Engineer: The target is an archaeal VapC ribonuclease, possibly a single domain of it, with this sequence: MAVLIDSNVIISLLIQSEKTQDAKEILLKVTDQPVTILNVIEEVIYVGLSLIYDCRGFKLRDEIRKGLNDQSTFFLNNLRYFIEEFEIKLIYPPDDLNLLFDTITTYRLLPNDALIAATCKHYGIKKIATFDDDFKRVDFLEVIEV

The starting design is a 64-residue minibinder: HLTGKEKKKKKRHKKARKKMKPIQKEISKLRDEPSDGDEDLRAKMKERLDLFGEFLDYQDQLLE

Co-folded model of the target and the binder:
Amino acid sequence: MAVLIDSNVIISLLIQSEKTQDAKEILLKVTDQPVTILNVIEEVIYVGLSLIYDCRGFKLRDEIRKGLNDQSTFFLNNLRYFIEEFEIKLIYPPDDLNLLFDTITTYRLLPNDALIAATCKHYGIKKIATFDDDFKRVDFLEVIEV
Amino acid sequence: HLTGKEKKKKKRHKKARKKMKPIQKEISKLRDEPSDGDEDLRAKMKERLDLFGEFLDYQDQLLE
């Protein structure tokens, strides 16, 4: 069986914060095959770069256009190493727009969270590692938490 | 061009990565085994997390 790993757990592991110890404790409870989707990885990258540069939106775009600083390069390498060393399997969201729309409306989720939940439903994944309490509204998911 | 101190930190960083590979193999084996060894699996997963933490710490030292 598999467990989907949400972005906020990965971010908290890779960028030290008050949540880092909680992220480690959650990952220790992931005894099944960890999986994620590329959309989660994209979010990890965006949020991680935003934290490193301490900005978002057009300001972040302008910083990236100048070329990545060393901290950002190390962060991307750390993300790749995490995926490789923990053997995180990348799975693909379903090509099913109706499932996505139904997931948004049924569970009142933001689009990225709804894509995660829809992907879990499609593959029969019943466990998610996340700090986001919104997933507790998703009746087919067990939230792995501290 | 790296200084001598930076070269030593980079070598420790690579060493930590090498230590994690055999542990991941053990985790994969323990995960595939039916229903026994959850304590062993969790112990190996903790060892991997600790080594990954060391890996992150060495990389942070390179940034300083």
């Amino acid at each position: 069986m598999a467990v989907l790993i949400d972005s906020n757990v990965i971010i908290s592991l890779l960028i030290q914060s008050e949540k880092t110890q909680d992220a480690k404790e959650i990952l220790l409870k992931v005894t099944d095959q960890p999986v994620t989707i590329l959309n989660v990885i994209e979010e990890v990258i965006y949020v991680g770069l935003s934290l490193i540069y301490d900005c978002r939106g057009f300001k972040l775009r302008d910083e990236i256009r100048k070329g990545l600083n060393d901290q950002s390069t190390f962060f991307l390498n750390n993300l790749r190493y995490f995926i490789e060393e923990f053997e995180i399997k990348l799975i693909y969201p379903p090509d099913d727009l109706n499932l996505l729309f139904d997931t948004i409306t049924t569970y009142r989720l933001l689009p990225n969270d709804a894509l995660i939940a829809a992907t879990c439903k499609h593959y029969g994944i019943k466990k998610i590692a996340t700090f986001d309490d919104d997933f507790k509204r998703v009746d087919f998911l067990e939230v792995i938490e501290v | 061009h790296l200084t001598g101190k930076e070269k030593k930190k980079k070598k420790r960083h690579k060493k930590a990565r090498k230590k994690m590979k055999p542990i991941q193999k053990e985790i994969s084996k323990l995960r595939d085994e039916p229903s026994d060894g959850d304590e062993d699996l969790r112990a190996k997963m903790k060892e991997r997390l600790d080594l990954f933490g060391e890996f992150l710490d060495y990389q942070d030292q390179l940034l300083e």

Where does it sit?

Analyst: On a mostly helical surface, where target Leu13, Leu14, Leu28, Phe74, Tyr81, Phe82 and Phe86 meet the binder's second helix. The first helix reaches the target's acidic Glu85 and Glu87. All structures and outcomes here come from computed predictions, not laboratory measurements.

Engineer: The starting design is our reference until something beats it. The first step changes Lys21 to Tyr and Gln24 to Glu, in the first helix. Lys21 grazes target Glu85, while Gln24 contacts it and hydrogen-bonds to target Glu87. What happens?

Analyst: The variant is predicted to bind more weakly. Tyr21 finds no steady contact, Glu24 puts a negative charge beside target Glu85, and binder Ser28 loses its hydrogen bond to target Glu87. Repulsion is a plausible cause, though neither mutation is tested alone.

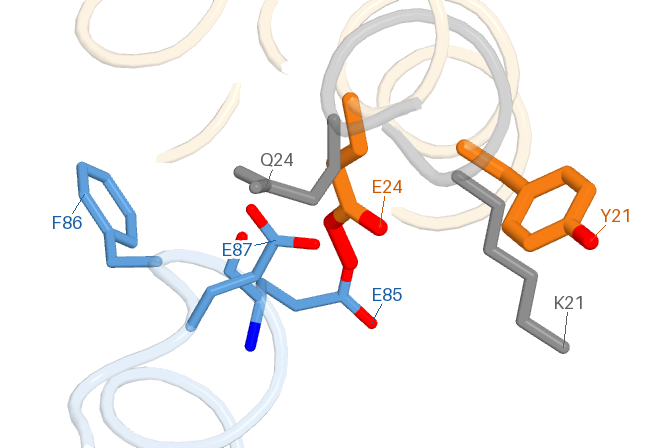
Gln24 to Glu and Lys21 to Tyr near target Glu85, Phe86 and Glu87, with old side chains gray, new ones orange and target residues blue. Dashes in these pictures mark polar contacts in a single prediction; the discussion ignores those that don't recur across predictions.

Engineer: What about Arg48 to Glu and Leu56 to Met, in the second helix? Arg48 rests on target Phe86, and Leu56 on target Leu14 and Asn78.

Analyst: The calculation rates it about level, so the reference stays. Both new residues keep those partners, and small gains elsewhere accompany small losses. Methionine probably serves as a similar hydrophobic filler.

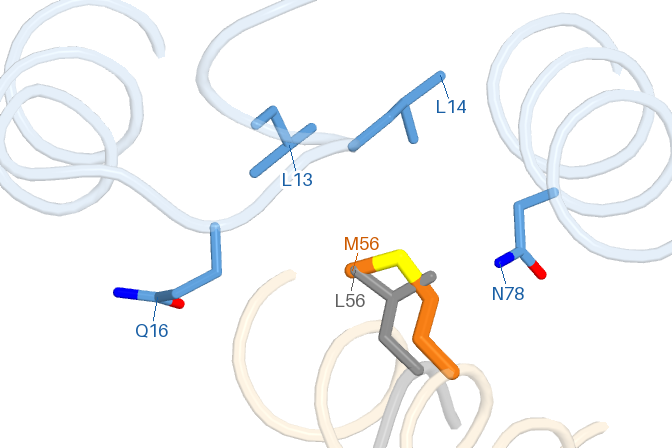
Leu56 to Met beside target Leu13, Leu14, Gln16 and Asn78.

Engineer: Next come Arg31 to Gly and Phe52 to Ala. Arg31, in the first helix, hydrogen-bonds to the backbone of target Thr31 and touches Asp32. Phe52, in the second, sits among target Leu13, Leu14, Tyr81, Phe82 and Phe86.

Analyst: The modelled interface deteriorates sharply, and the binder has no reliable placement. Alanine probably leaves that hydrophobic pocket empty, while glycine removes a side chain and may loosen the helix.

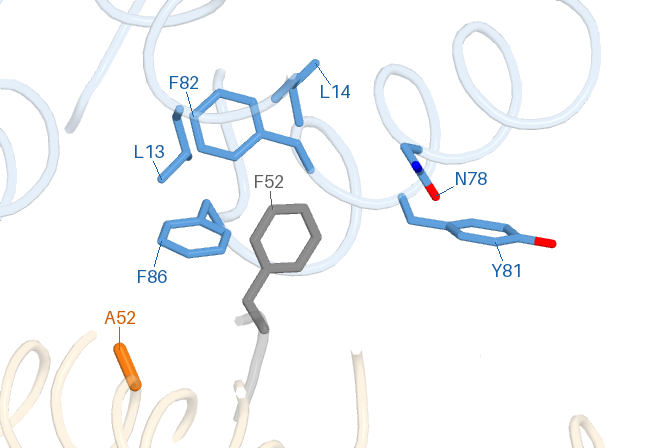
Phe52 to Ala, overlaid on the reference pose, among target Leu13, Leu14, Tyr81, Phe82 and Phe86.

Engineer: And Arg48 to Tyr with Gln59 to Leu? Arg48 touches target Phe86. Gln59, further along the helix, contacts target Phe74 and hydrogen-bonds to Asn78.

Analyst: The pair is strongly disfavored by the calculation, with no trustworthy pose. Leucine's side chain cannot make that hydrogen bond, which may matter, but the bulky tyrosine could also be responsible.

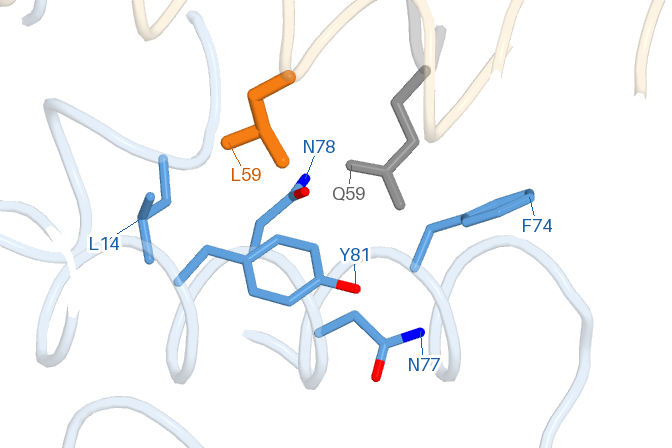
Gln59 to Leu, overlaid on the reference pose, near target Phe74 and Asn78.

Engineer: Now Phe52 to Arg and Leu63 to Val. Phe52 occupies the hydrophobic pocket, and Leu63, near the binder's end, touches target Asp70, Gln71 and Phe74.

Analyst: Weaker binding is predicted, and the new contacts are uncertain. Burying a charge among nonpolar side chains is probably costly, and valine is shorter and less suited to helices than leucine.

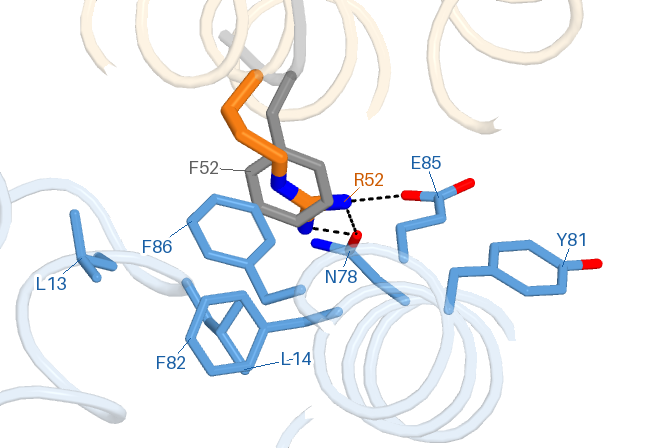
Phe52 to Arg among target Leu13, Leu14, Tyr81, Phe82 and Phe86.

Engineer: How about Met45 to Arg with Gln59 to Ser? Met45, in the second helix, lies against target Leu28 and Thr31, and Gln59 meets target Phe74 and Asn78.

Analyst: This design is predicted to bind much more tightly and becomes the reference. Arg45 lies against target Leu28 and hydrogen-bonds to its backbone, while Ser59 keeps the bond to target Asn78. The pose also shifts: binder Gln24 takes over from Arg17 on target Tyr81, binder Ile27 reaches target Glu85, and binder Ser28 switches its hydrogen bond from target Glu87 to Glu85. The backbone bond and the new seating may both help, but the credit cannot be divided between the mutations.

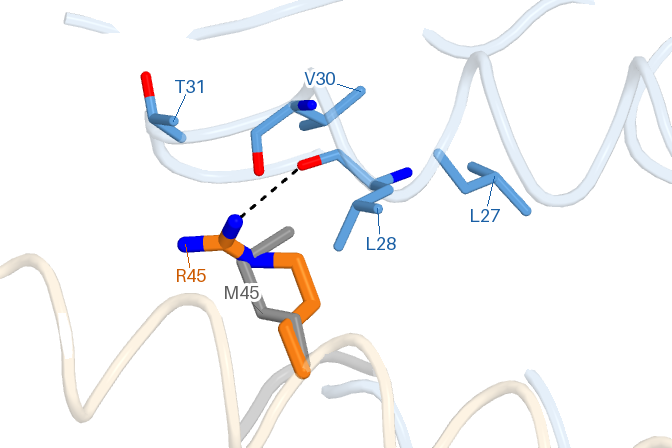
Met45 to Arg beside target Leu27, Leu28, Val30 and Thr31.

Engineer: From that reference, the next step is Arg42 to Gln and Phe55 to Leu, both in the second helix. Arg42 only brushes target Leu28, and Phe55 leans on target Tyr81.

Analyst: The calculation disfavors it. Gln42 gains a hydrogen bond to the backbone of target Leu28, and Leu55 still touches target Tyr81, so the contacts give no clear explanation. Losing packing between two aromatic rings is one possibility.

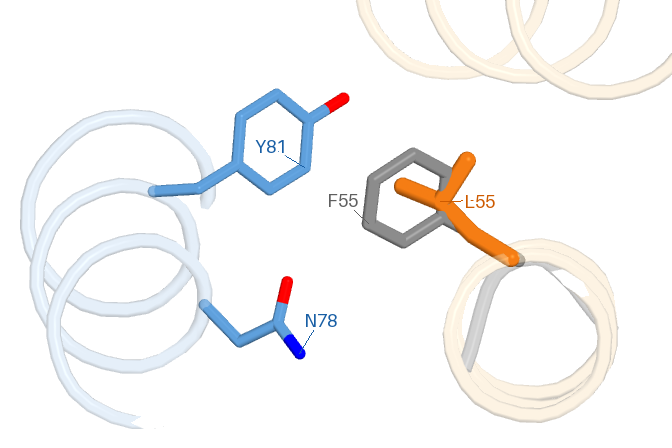
Phe55 to Leu beside target Asn78 and Tyr81.

Engineer: What of Arg31 to Glu with Leu56 to Met? Arg31 now contacts target Glu85 and Glu87, forming a salt bridge with the former. Leu56 still meets target Leu14 and Asn78.

Analyst: Predicted binding is far weaker, with no dependable pose. Met56 was tolerated earlier, albeit in another background, so suspicion falls on Glu31, which would replace an attraction to the acidic patch with repulsion.

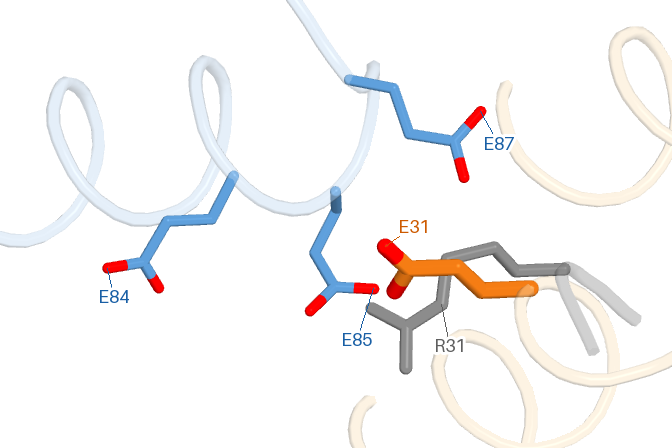
Arg31 to Glu near target Glu84, Glu85 and Glu87.

Engineer: Then Lys46 to Val and Leu56 to Glu? Lys46, in the second helix, touches target Leu28, and Leu56 covers target Leu14 and Asn78.

Analyst: The modelled interface deteriorates greatly, and no clear arrangement emerges. A carboxylate probably suits target Leu14 poorly, and valine may also weaken the helix.

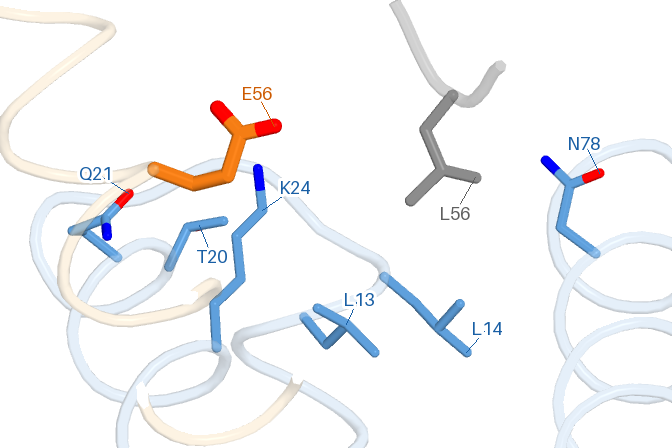
Leu56 to Glu, overlaid on the reference pose, near target Leu13, Leu14 and Asn78.

Engineer: Another step pairs Lys46 to Leu with Leu49 to Phe. Both old residues touch target Leu28, and Leu49 also meets target Leu27 and Phe86.

Analyst: It is heavily disfavored by the calculation. The new residues keep those contacts and Phe49 adds target Leu13, but binder Arg45 loses both its packing and its hydrogen bond with target Leu28. The larger ring may push that stretch of helix away, so an added contact need not be a gain.

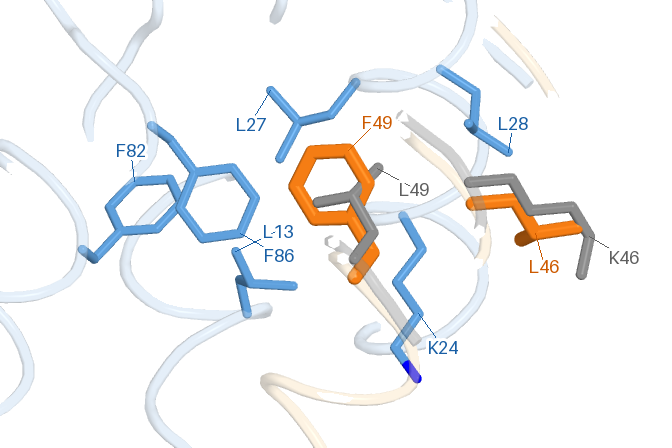
Leu49 to Phe and Lys46 to Leu near target Leu13, Leu27, Leu28 and Phe86.

Engineer: And Arg48 to Gln with Leu62 to Tyr? Arg48 rests on target Phe86 and now makes a salt bridge and a backbone hydrogen bond with Glu85. Leu62, near the binder's end, lies on target Phe74.

Analyst: This one is predicted to bind more weakly. Gln48 keeps the packing and hydrogen bond but cannot form the salt bridge, and Tyr62 only skims target Phe74. The pose shifts, costing binder Ile27 and Ser28 their contacts with target Glu85. The lost charge or the tyrosine's poorer fit could be behind it.

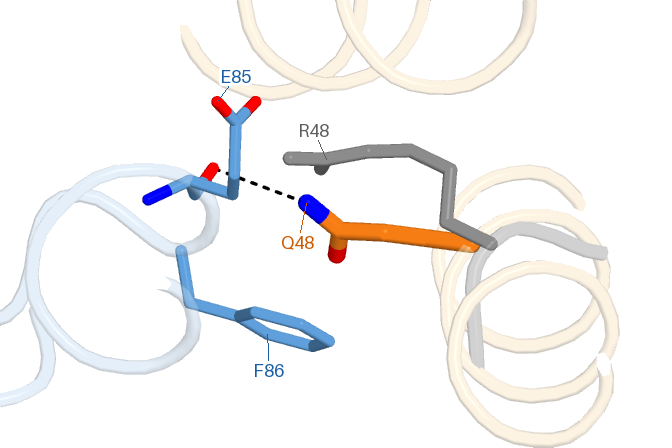
Arg48 to Gln beside target Glu85 and Phe86.

Engineer: Next are Leu49 to Ile and Leu56 to Gly. The first leucine contacts target Leu27, Leu28 and Phe86, the second target Leu14 and Asn78.

Analyst: The calculation strongly disfavors them and cannot place the binder with confidence. Glycine probably costs both packing and helix stability. Isoleucine's different branching may add to that.

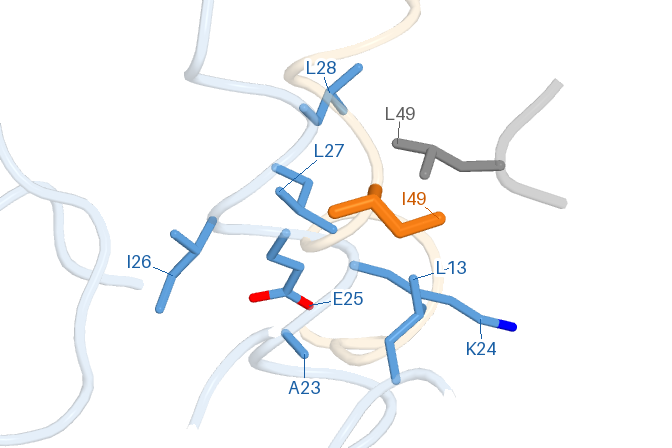
Leu49 to Ile, overlaid on the reference pose, near target Leu13, Lys24, Leu27 and Leu28.

Engineer: What about Ile27 to Leu and Asp40 to Glu? Ile27, in the first helix, touches target Glu85. Asp40, in the second, has no lasting target contact.

Analyst: The modelled interface improves, and both mutations pass into the new reference. Binder Leu27 reaches target Tyr81 as well as Glu85, while Glu40 still has no steady partner. Binder Ser28 loses its hydrogen bond to target Glu85, and binder Lys46 leaves target Leu28. The added packing may explain the gain, though both new residues also suit helices better.

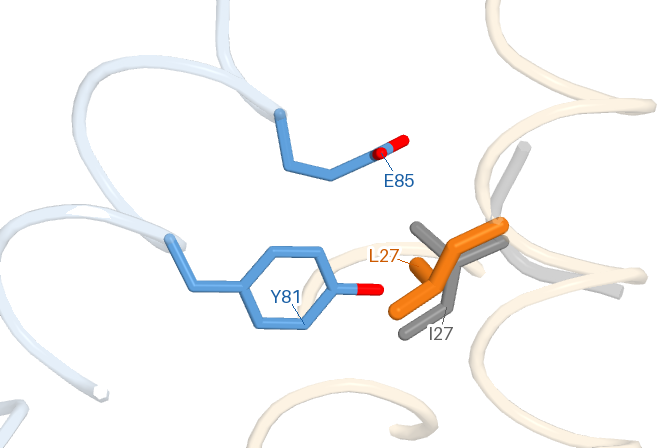
Ile27 to Leu beside target Tyr81 and Glu85.

Engineer: From there, how do Gln24 to Ile and Leu56 to Ser fare? Gln24 lies on target Tyr81, and Leu56 on target Leu14 and Asn78.

Analyst: Much weaker binding is predicted, without a settled pose. Small, polar serine probably cannot cover target Leu14, although Ile24 may share the blame.

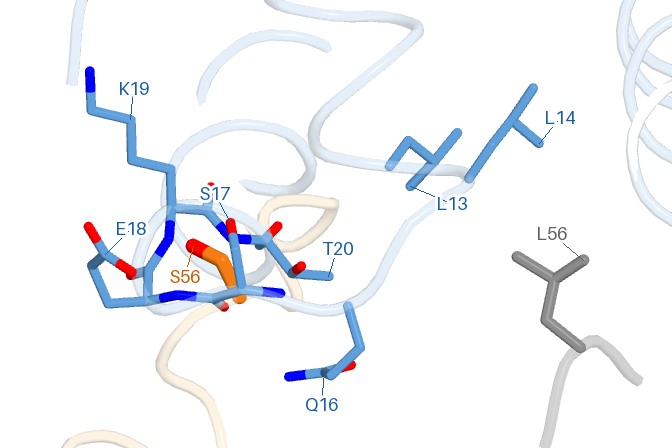
Leu56 to Ser, overlaid on the reference pose, near target Leu13, Leu14 and Gln16.

Engineer: Now Ser28 to Lys and Leu62 to Ile. Ser28 only grazes target Glu85, and Leu62 contacts target Phe74.

Analyst: Predicted binding is essentially unchanged, and the reference is kept. Lys28 hardly engages target Glu85, while Ile62 still rests on target Phe74. The new charge seems too peripheral to help, and isoleucine appears an adequate substitute.

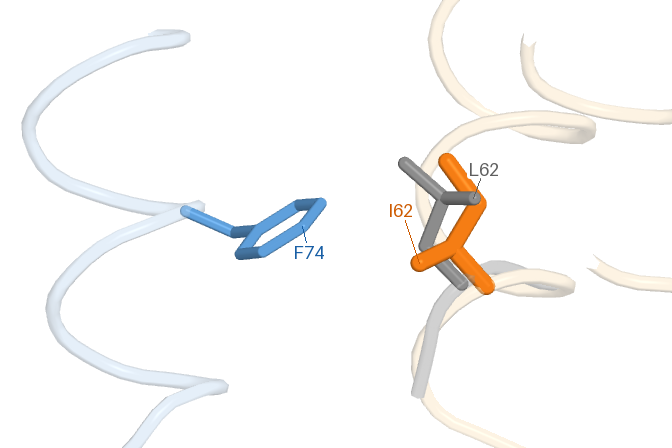
Leu62 to Ile beside target Phe74.

Engineer: And Phe52 to Leu with Leu63 to Tyr? Phe52 spans target Leu13, Leu14, Tyr81, Phe82 and Phe86, while Leu63 meets target Asp70, Gln71 and Phe74.

Analyst: The modelled interface deteriorates markedly. Leu52 keeps the aromatic partners but loses target Leu13 and Leu14, and Tyr63 loses target Asp70. Leucine may be too small to span the pocket, though Tyr63 could contribute.

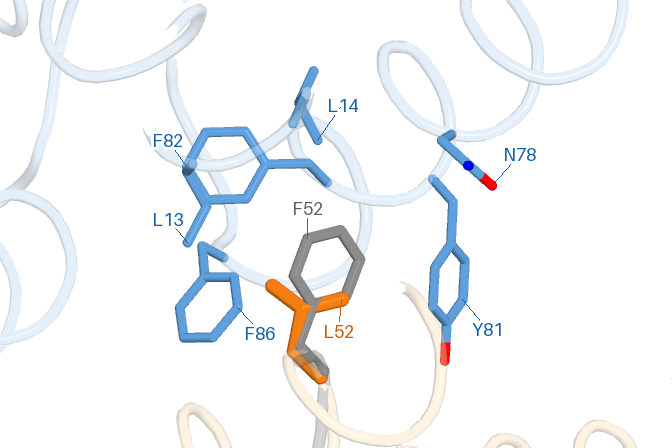
Phe52 to Leu among target Leu13, Leu14, Tyr81, Phe82 and Phe86.

Engineer: What about Arg45 to Phe and Leu49 to Tyr? Arg45 holds target Leu28 by packing and a backbone hydrogen bond. Leu49 contacts target Leu27, Leu28 and Phe86.

Analyst: They are disfavored by the calculation. Tyr49 adds target Leu13 and Lys24, but Phe45 scarcely reaches target Leu28 and lacks the hydrogen bond. Binder Arg42 also leaves that leucine, and binder Arg48 loses its salt bridge. The lost polar links probably outweigh the extra packing.

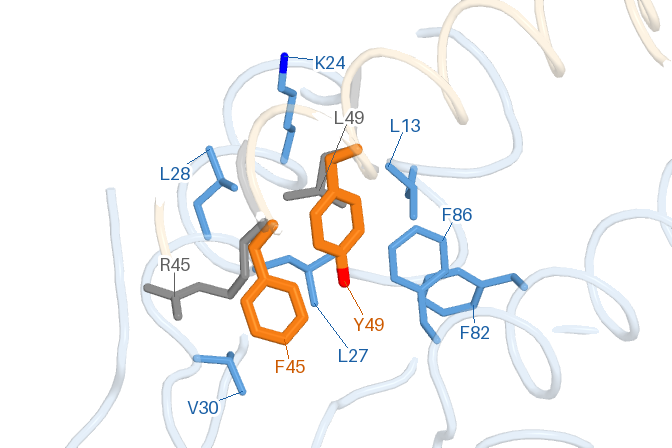
Leu49 to Tyr and Arg45 to Phe near target Leu13, Lys24, Leu27, Leu28 and Phe86.

Engineer: And Arg45 to Lys with Leu56 to Ala? Arg45 bonds to the backbone of target Leu28, and Leu56 sits against target Leu14 and Asn78.

Analyst: The variant is predicted to bind far more weakly. Lys45 still touches target Leu28 and hydrogen-bonds to the backbones of Leu27 and Val30, and binder Asp50 gains a salt bridge with target Lys24. Ala56, however, only brushes target Leu13 and Leu14, making lost packing there the likelier cause.

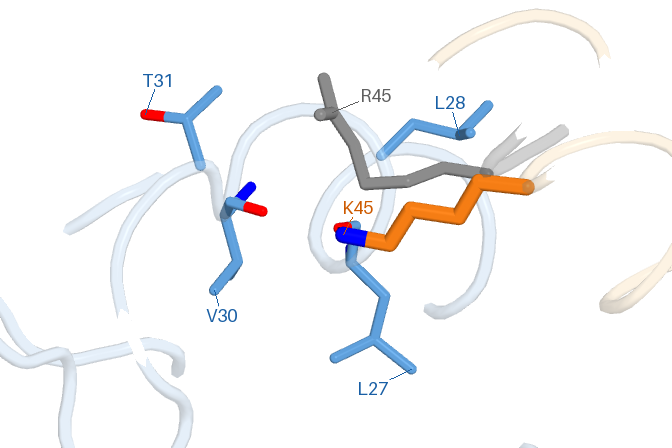
Arg45 to Lys beside target Leu27, Leu28, Val30 and Thr31.

Engineer: Which design comes out best?

Analyst: The one carrying Ile27 to Leu, Asp40 to Glu, Met45 to Arg and Gln59 to Ser. Its interface is modelled with confidence, and it is predicted to bind much more tightly than the start. Its sequence is: HLTGKEKKKKKRHKKARKKMKPIQKELSKLRDEPSDGDEELRAKRKERLDLFGEFLDYSDQLLE

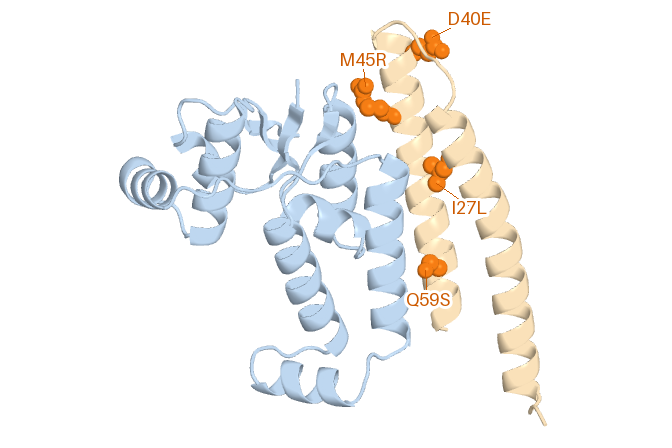
The whole final complex, with the target pale blue, the binder pale orange and side chains that differ from the start as orange spheres.

Engineer: So what does this target want from a binder?

Analyst: The mutations come in pairs, so single positions are judged by inference. The predictions favor a hydrophobic stripe along the binder's second helix: Phe52 filling the central pocket, Leu49 against target Leu27, Leu28 and Phe86, and leucine or perhaps methionine at 56 over target Leu14. Binder Phe55 and Leu27 cover target Tyr81, and aliphatic residues at 62 and 63 cover target Phe74.

Around that stripe, they favor a long hydrogen-bond donor at binder position 45 for the target backbone near Leu28, a polar residue such as serine at 59 for target Asn78, and arginines at 31 and 48 for target Glu85. They disfavor designs with acids at binder positions 24 or 31, smaller or charged residues at 52, small or acidic ones at 56, and aromatic rings at 49.